The target was the FAD assembly factor SdhE from Alcanivoracaceae.

Target sequence: MSLADLKRRYRWQCRRGASEVEVVLYGYLDHHFEQDSEANRALFPKLLECADVDMLEWFTARSEPQDLELRAYVRHILGLVSTPS

Starting nanobody, numbered sequentially: QVQLQESGGGLVQPGGSLRLSCAASGDFSKINLVGWYRQAPGHQRELVAVKLGKYNEDYTESVKGRFTISRDNARKMVYLQMNSLKPEDTAVYYCNAKRLIITEERYGSDDYWGQGTQVTVSS

Backbone model:
Amino acid sequence: MSLADLKRRYRWQCRRGASEVEVVLYGYLDHHFEQDSEANRALFPKLLECADVDMLEWFTARSEPQDLELRAYVRHILGLVSTPS
Amino acid sequence: QVQLQESGGGLVQPGGSLRLSCAASGDFSKINLVGWYRQAPGHQRELVAVKLGKYNEDYTESVKGRFTISRDNARKMVYLQMNSLKPEDTAVYYCNAKRLIITEERYGSDDYWGQGTQVTVSS
Repeated sequence: MSLADLKRRYRWQCRRGASEVEVVLYGYLDHHFEQDSEANRALFPKLLECADVDMLEWFTARSEPQDLELRAYVRHILGLVSTPS
Repeated sequence: QVQLQESGGGLVQPGGSLRLSCAASGDFSKINLVGWYRQAPGHQRELVAVKLGKYNEDYTESVKGRFTISRDNARKMVYLQMNSLKPEDTAVYYCNAKRLIITEERYGSDDYWGQGTQVTVSS
């Protein structure tokens, strides 16, 4: 499966019903996912399996994942998408 | 250290337009995430529109295609252009701004709210 096909598939899964979560996920997926490392890209489906209420807290910096791998990945995503371009 | 004040609300007929303004004072340059929320009587406050950085915007489904969020850093303003207004858009609208702080030492946010502006769409 090409990165473009995978990215399109994930984009459908980013529809969550919470726009604060969606704007972060779409921002990362649309502008940073393809250039990211293969290891980081492999974490995206794991992130998408998380509950919207948890991601809302994480992406508004109110809490962090307890899973250290996800914690690092969330910080990485926020660093990329929160920087003005 | 950032204060927000909304304006531009009022009474409008269905199908009409309004532009809400949110004036920021203080250090607006560090704000990463701006948004508009609304609260109708008997309902919880809900997100309407959010803007992250320069290019990333999202909207609650009921307003997509009708509302546009924008940001003017030079004037320290956040806007919500509301077109094709419906009675169900009647609410108090609140401006929100967040400074997301993502460092090795701190993972947190500073969260700022305006006082709200009433939008009423008459039937």

All structures and binding changes described here were predicted by computer, and none was measured experimentally.

## Candidate 1: V50Y

Val50, in the binder's CDR2, rested against target Ser19 and Val23. Replacing it with tyrosine was predicted to diminish binding, so the starting design remained the lead. Tyr50 met target Glu20 instead, and CDR3 lost contacts with target Thr60 and Arg62, suggesting that the bulky ring shifted the binder.

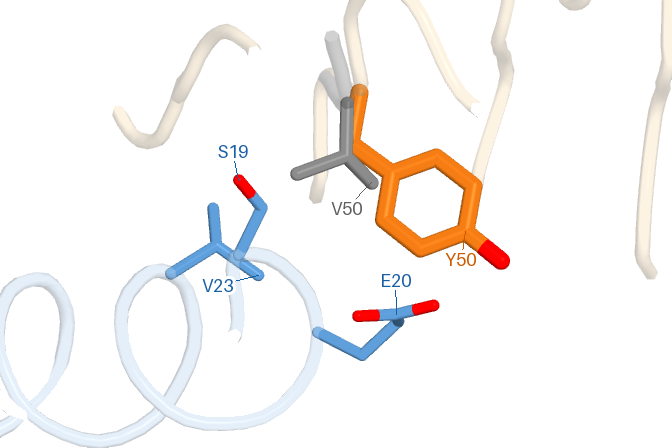
V50Y near target Ser19, Glu20 and Val23, with the old side chain gray, the new one orange and target residues blue. In every panel, a dashed line is a polar contact in that particular model; the text counts only contacts that most of the models share.

## Candidate 2: K98M/L100Y

In CDR3, Lys98 grazed target Thr60 and Arg62, while Leu100 lay against Thr60. The candidate came out ahead in the prediction and became the current lead. Met98 contacted Thr60, and Tyr100 hydrogen-bonded to the backbone of target Phe59 while reaching Ala61, Leu78 and Ser82. This broader coverage may have outweighed the loss of a salt bridge between binder Asp111 and target Arg62, though neither mutation was tested alone.

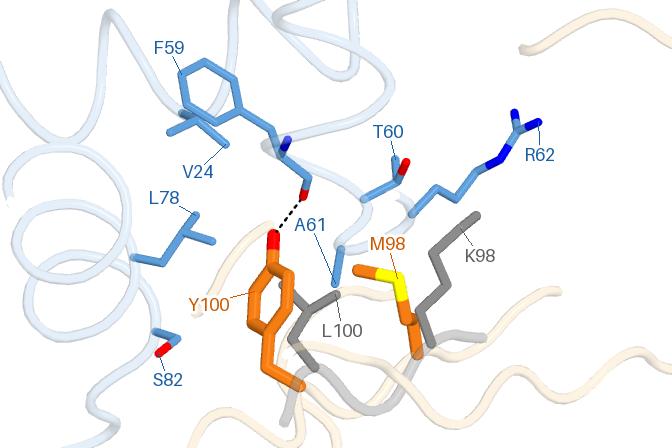
K98M/L100Y with target Phe59, Thr60, Ala61, Arg62, Leu78 and Ser82.

## Candidate 3: N32H

Asn32 in CDR1 touched target Ser82 and hydrogen-bonded to its backbone. With histidine there, predicted binding was essentially unchanged, and the lead was retained. His32 kept the contact without the hydrogen bond, which therefore seemed dispensable.

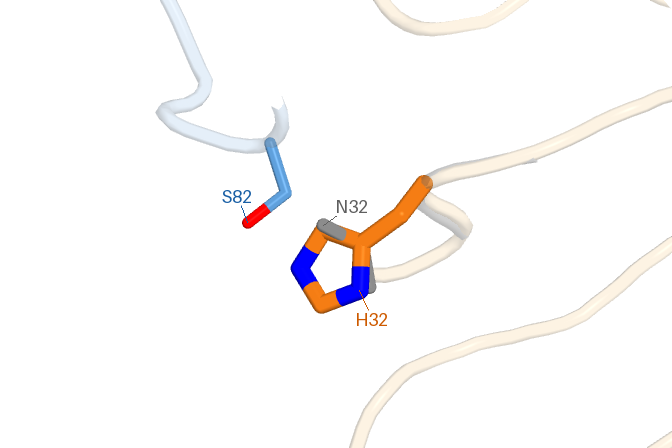
N32H beside target Ser82.

## Candidate 4: N56S

Asn56 in CDR2 lay against target Gly27 and hydrogen-bonded to His31. The serine variant was expected to be a stronger binder and took over as the current lead. Ser56 contacted target Val23 and hydrogen-bonded to its backbone. A short polar side chain probably fitted more closely against this helix.

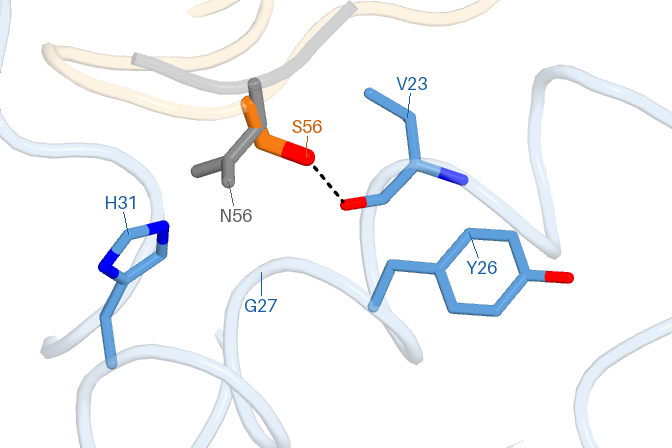
N56S with target Val23, Tyr26, Gly27 and His31.

## Candidate 5: K54R/D58E

In CDR2, Lys54 touched target Ser85. Asp58 hydrogen-bonded to target Ser19, contacted Val23 and sat near the similarly charged Glu22. The pair came out about level in the prediction and was not kept. Arg54 still touched Ser85, while Glu58 reached target Tyr26 but lost the hydrogen bond. Both mutations preserved charge, so any repulsion from Glu22 presumably persisted.

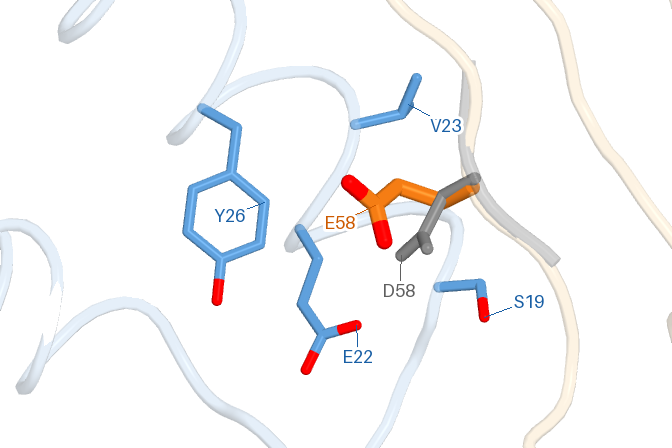
D58E with target Ser19, Glu22, Val23 and Tyr26.

## Candidate 6: S109A

Ser109 in CDR3 formed a hydrogen bond with the backbone of target Thr60. Removing its hydroxyl made little difference to predicted binding, and the lead stood. Ala109 only brushed target Thr60 and Ala61, implying that the bond had contributed little.

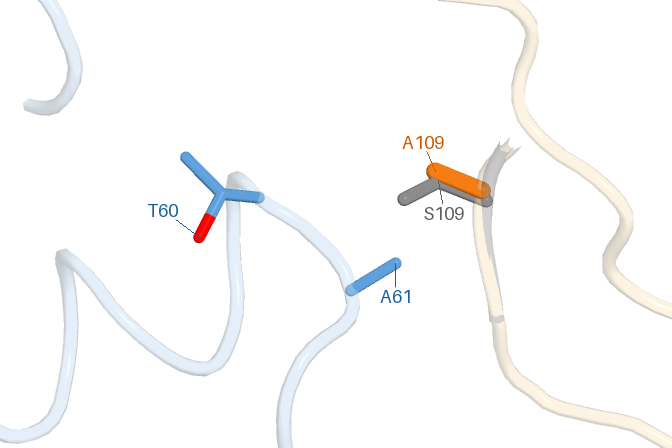
S109A near target Thr60 and Ala61.

## Candidate 7: V50N/Y55F

These CDR2 mutations replaced Val50, which contacted target Ser19 and Val23, and Tyr55, which leaned on target His31. Predicted binding was weaker, and the pair was dropped. Phe55 kept its contact, whereas Asn50 retained only Val23. A polar amide may have suited that hydrophobic neighbor poorly, although the two effects were not separated.

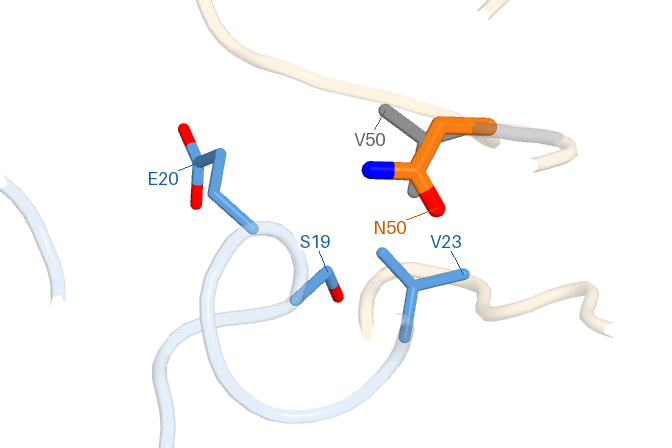
V50N with target Ser19, Glu20 and Val23.

## Candidate 8: Y100F/Y107Q

Both CDR3 tyrosines hydrogen-bonded to the target backbone, Tyr100 at Phe59 and Tyr107 at Trp58. Both also touched target Ala61 and Leu78, with Tyr107 extending to Ser63, Glu64 and Arg75. This candidate came out far behind in the prediction and was discarded. Both hydrogen bonds vanished, and neither replacement reached Leu78. New polar contacts, including a bond from Gln107 to Glu64 and the restored salt bridge from binder Asp111 to Arg62, apparently could not compensate.

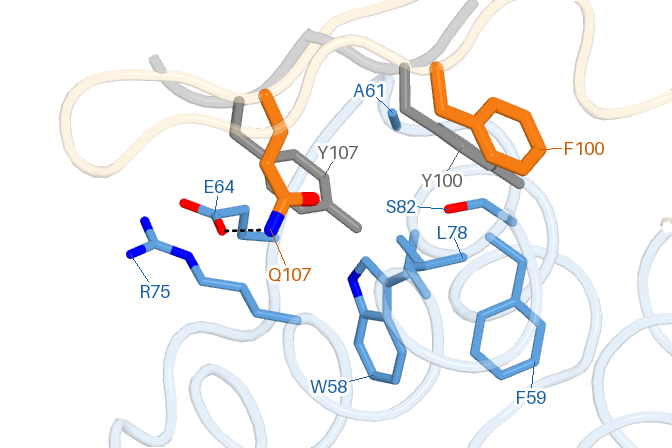
Y100F/Y107Q with target Trp58, Phe59, Ala61, Glu64, Arg75 and Leu78.

## Candidate 9: R106Q

Arg106 in CDR3 made only marginal contact with target Arg75. Glutamine left predicted binding about the same and was not adopted. It stayed equally peripheral, which probably explained why losing the charge mattered so little.

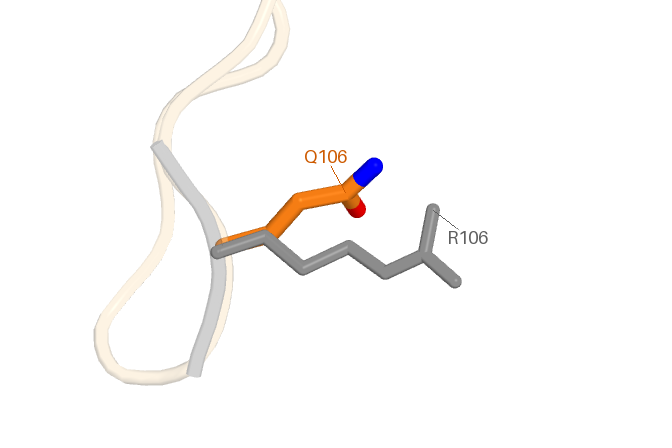
R106Q, with no target residue close enough to be drawn.

## Candidate 10: T103P/Y107R

In CDR3, the backbone of Thr103 hydrogen-bonded to target Arg75, and Tyr107 bonded to target Trp58 while spanning Ala61, Ser63, Glu64, Arg75 and Leu78. The mutations were predicted to diminish binding sharply, leaving the lead in place. The complex could not be modelled reliably, so the new contacts were unknown. Proline might have distorted the loop, and arginine might have been repelled by Arg75.

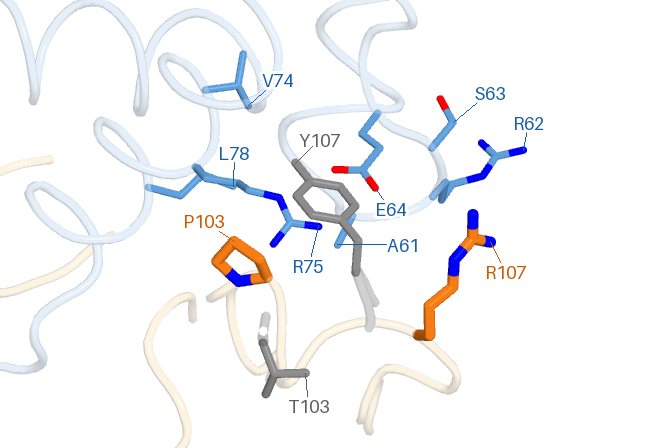
T103P/Y107R laid onto the earlier design's pose, with target Ala61, Arg62, Glu64, Arg75 and Leu78.

## Candidate 11: D58H/Y100L

Asp58 in CDR2 contacted target Ser19 and Val23 near Glu22, while Tyr100 in CDR3 engaged target Phe59, Ala61, Leu78 and Ser82. The variant was expected to be a much weaker binder and was set aside. His58 hydrogen-bonded to Ser19 and Glu22, but binder Val50 and Tyr59 lost their hold on Ser19. Leu100 touched only target Thr60. Losing the tyrosine was a plausible cause, consistent with candidates 2 and 8, though His58 may have contributed.

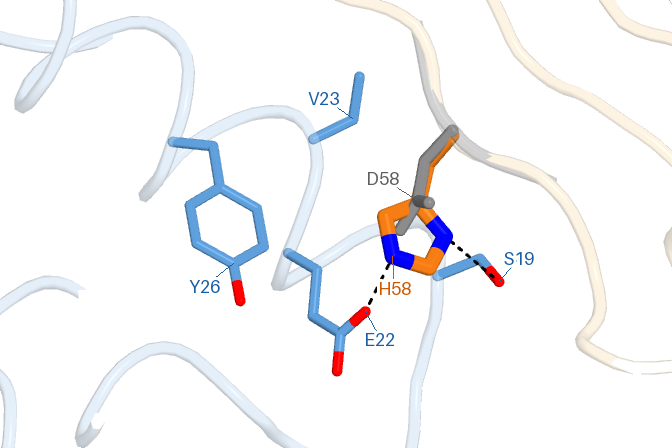
D58H with target Ser19, Glu22, Val23 and Tyr26.

## Candidate 12: R106K/Y107T

Arg106 skimmed target Arg75, while its CDR3 neighbor Tyr107 bonded to target Trp58 and covered the surface from Ala61 to Leu78. The candidate fell behind in the prediction and was not carried forward. Lys106 remained peripheral. Thr107 hydrogen-bonded to target Glu64 and touched Ala61 but missed Trp58, Arg75 and Leu78, and the loop's contacts with Arg75 rearranged. Since position 106 had tolerated glutamine, the missing ring was the likelier cause.

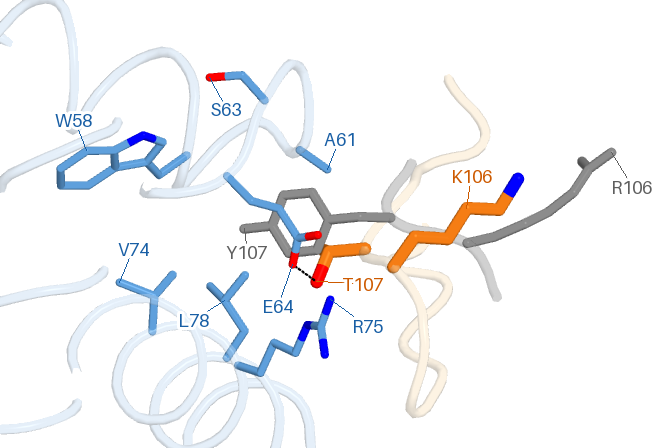
R106K/Y107T with target Trp58, Ala61, Glu64, Arg75 and Leu78.

## Candidate 13: Y55F/D58A

In CDR2, Tyr55 rested on target His31, and Asp58 hydrogen-bonded to target Ser19 near Glu22. Predicted binding hardly moved, so the lead was unchanged. Phe55 preserved its contact, and Ala58 still touched target Ser19 and Val23. Relief of charge repulsion may have offset the lost hydrogen bond. The apparent tolerance of Phe55 also pointed to V50N as the liability in candidate 7.

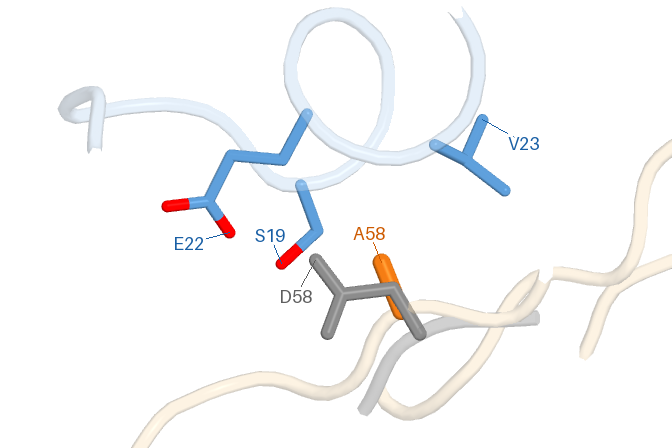
D58A with target Ser19, Glu22 and Val23.

## Candidate 14: S56L

Ser56 in CDR2 sat against target Val23 and hydrogen-bonded to its backbone. Leucine was predicted to diminish binding, so serine stayed. Leu56 touched target Gly27 instead. It could not make the side-chain hydrogen bond and was probably too bulky for the close approach.

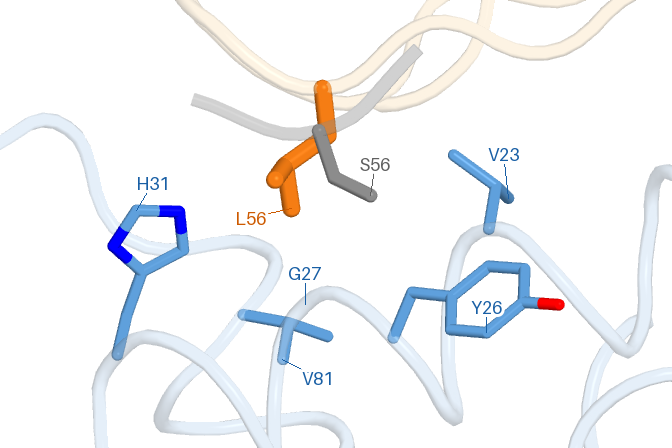
S56L with target Val23, Tyr26, Gly27 and His31.

## Candidate 15: L52M/S56M

Leu52 in CDR2 nestled among target Val23, Val24, Val81 and Ser82, and Ser56 bonded to the Val23 backbone. Predicted binding was much weaker with the methionines, and neither was kept. Met52 retained the same partners. Met56 reached target Tyr26, Gly27 and His31 but lost Val23, as did binder Asp58. This again suggested that bulk at position 56 was unfavorable, although an effect of Met52 could not be excluded.

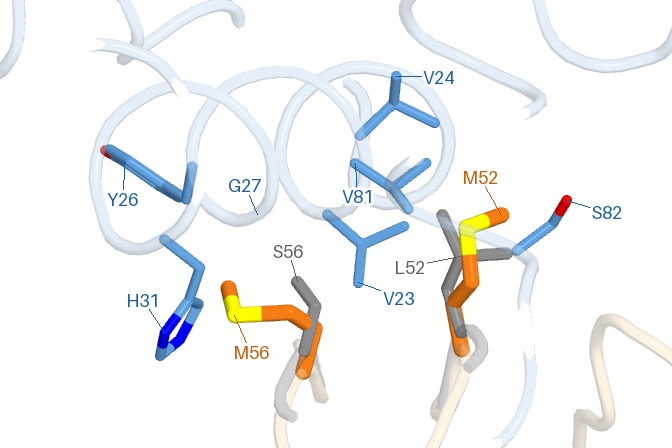
L52M/S56M with target Val23, Val24, Tyr26, Gly27, His31 and Val81.

## Candidate 16: E57I/D58R

In CDR2, Glu57 lay at the fringe of target Val23, while Asp58 contacted Ser19 and Val23 close to the negative charge of Glu22. The pair was predicted to boost binding and became the current lead. Ile57 stayed marginal. Arg58 formed a salt bridge with Glu22 and lay along Val23 and Tyr26, despite approaching the positive target Arg11. Turning repulsion into attraction was the likely benefit, but Arg58 was not tested without Ile57.

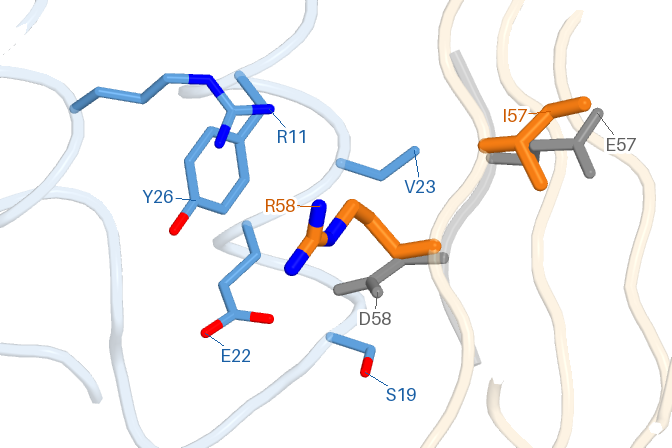
E57I/D58R with target Arg11, Ser19, Glu22, Val23 and Tyr26.

## Final design and target preferences

Candidate 16 was the best design overall, carrying N56S/E57I/D58R/K98M/L100Y. Its interface was modelled with confidence, and its predicted binding was much stronger than that of the starting nanobody.

Final sequence: QVQLQESGGGLVQPGGSLRLSCAASGDFSKINLVGWYRQAPGHQRELVAVKLGKYSIRYTESVKGRFTISRDNARKMVYLQMNSLKPEDTAVYYCNAMRYIITEERYGSDDYWGQGTQVTVSS

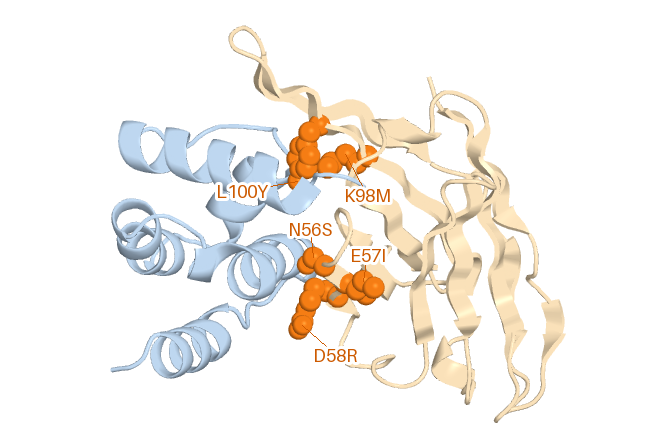
The whole final complex, with the target pale blue, the binder pale orange and side chains that differ from the start as orange spheres.

In CDR3, the predictions favored tyrosines at positions 100 and 107, their rings against target Ala61 and Leu78 and their hydroxyls available to the backbone of Phe59 and Trp58. Every candidate that gave up either tyrosine fell behind, though each carried a second mutation. Binder Ile102 and Thr103 added contacts with target Arg75.

In CDR2, the predictions favored compact hydrophobic residues against target Val23, namely Val50 and Leu52, together with a small hydrogen-bonding serine at 56 and, alongside Ile57, an arginine at 58 facing target Glu22. Binder positions 32, 54, 55, 106 and 109 appeared tolerant of the substitutions tried.

The predictions disfavored a large ring or, probably, a polar amide at position 50, and bulky hydrophobic residues at 56. Nor did they reward pursuing the salt bridge from binder Asp111 to target Arg62, which reappeared in candidates 8 and 15 without rescuing either.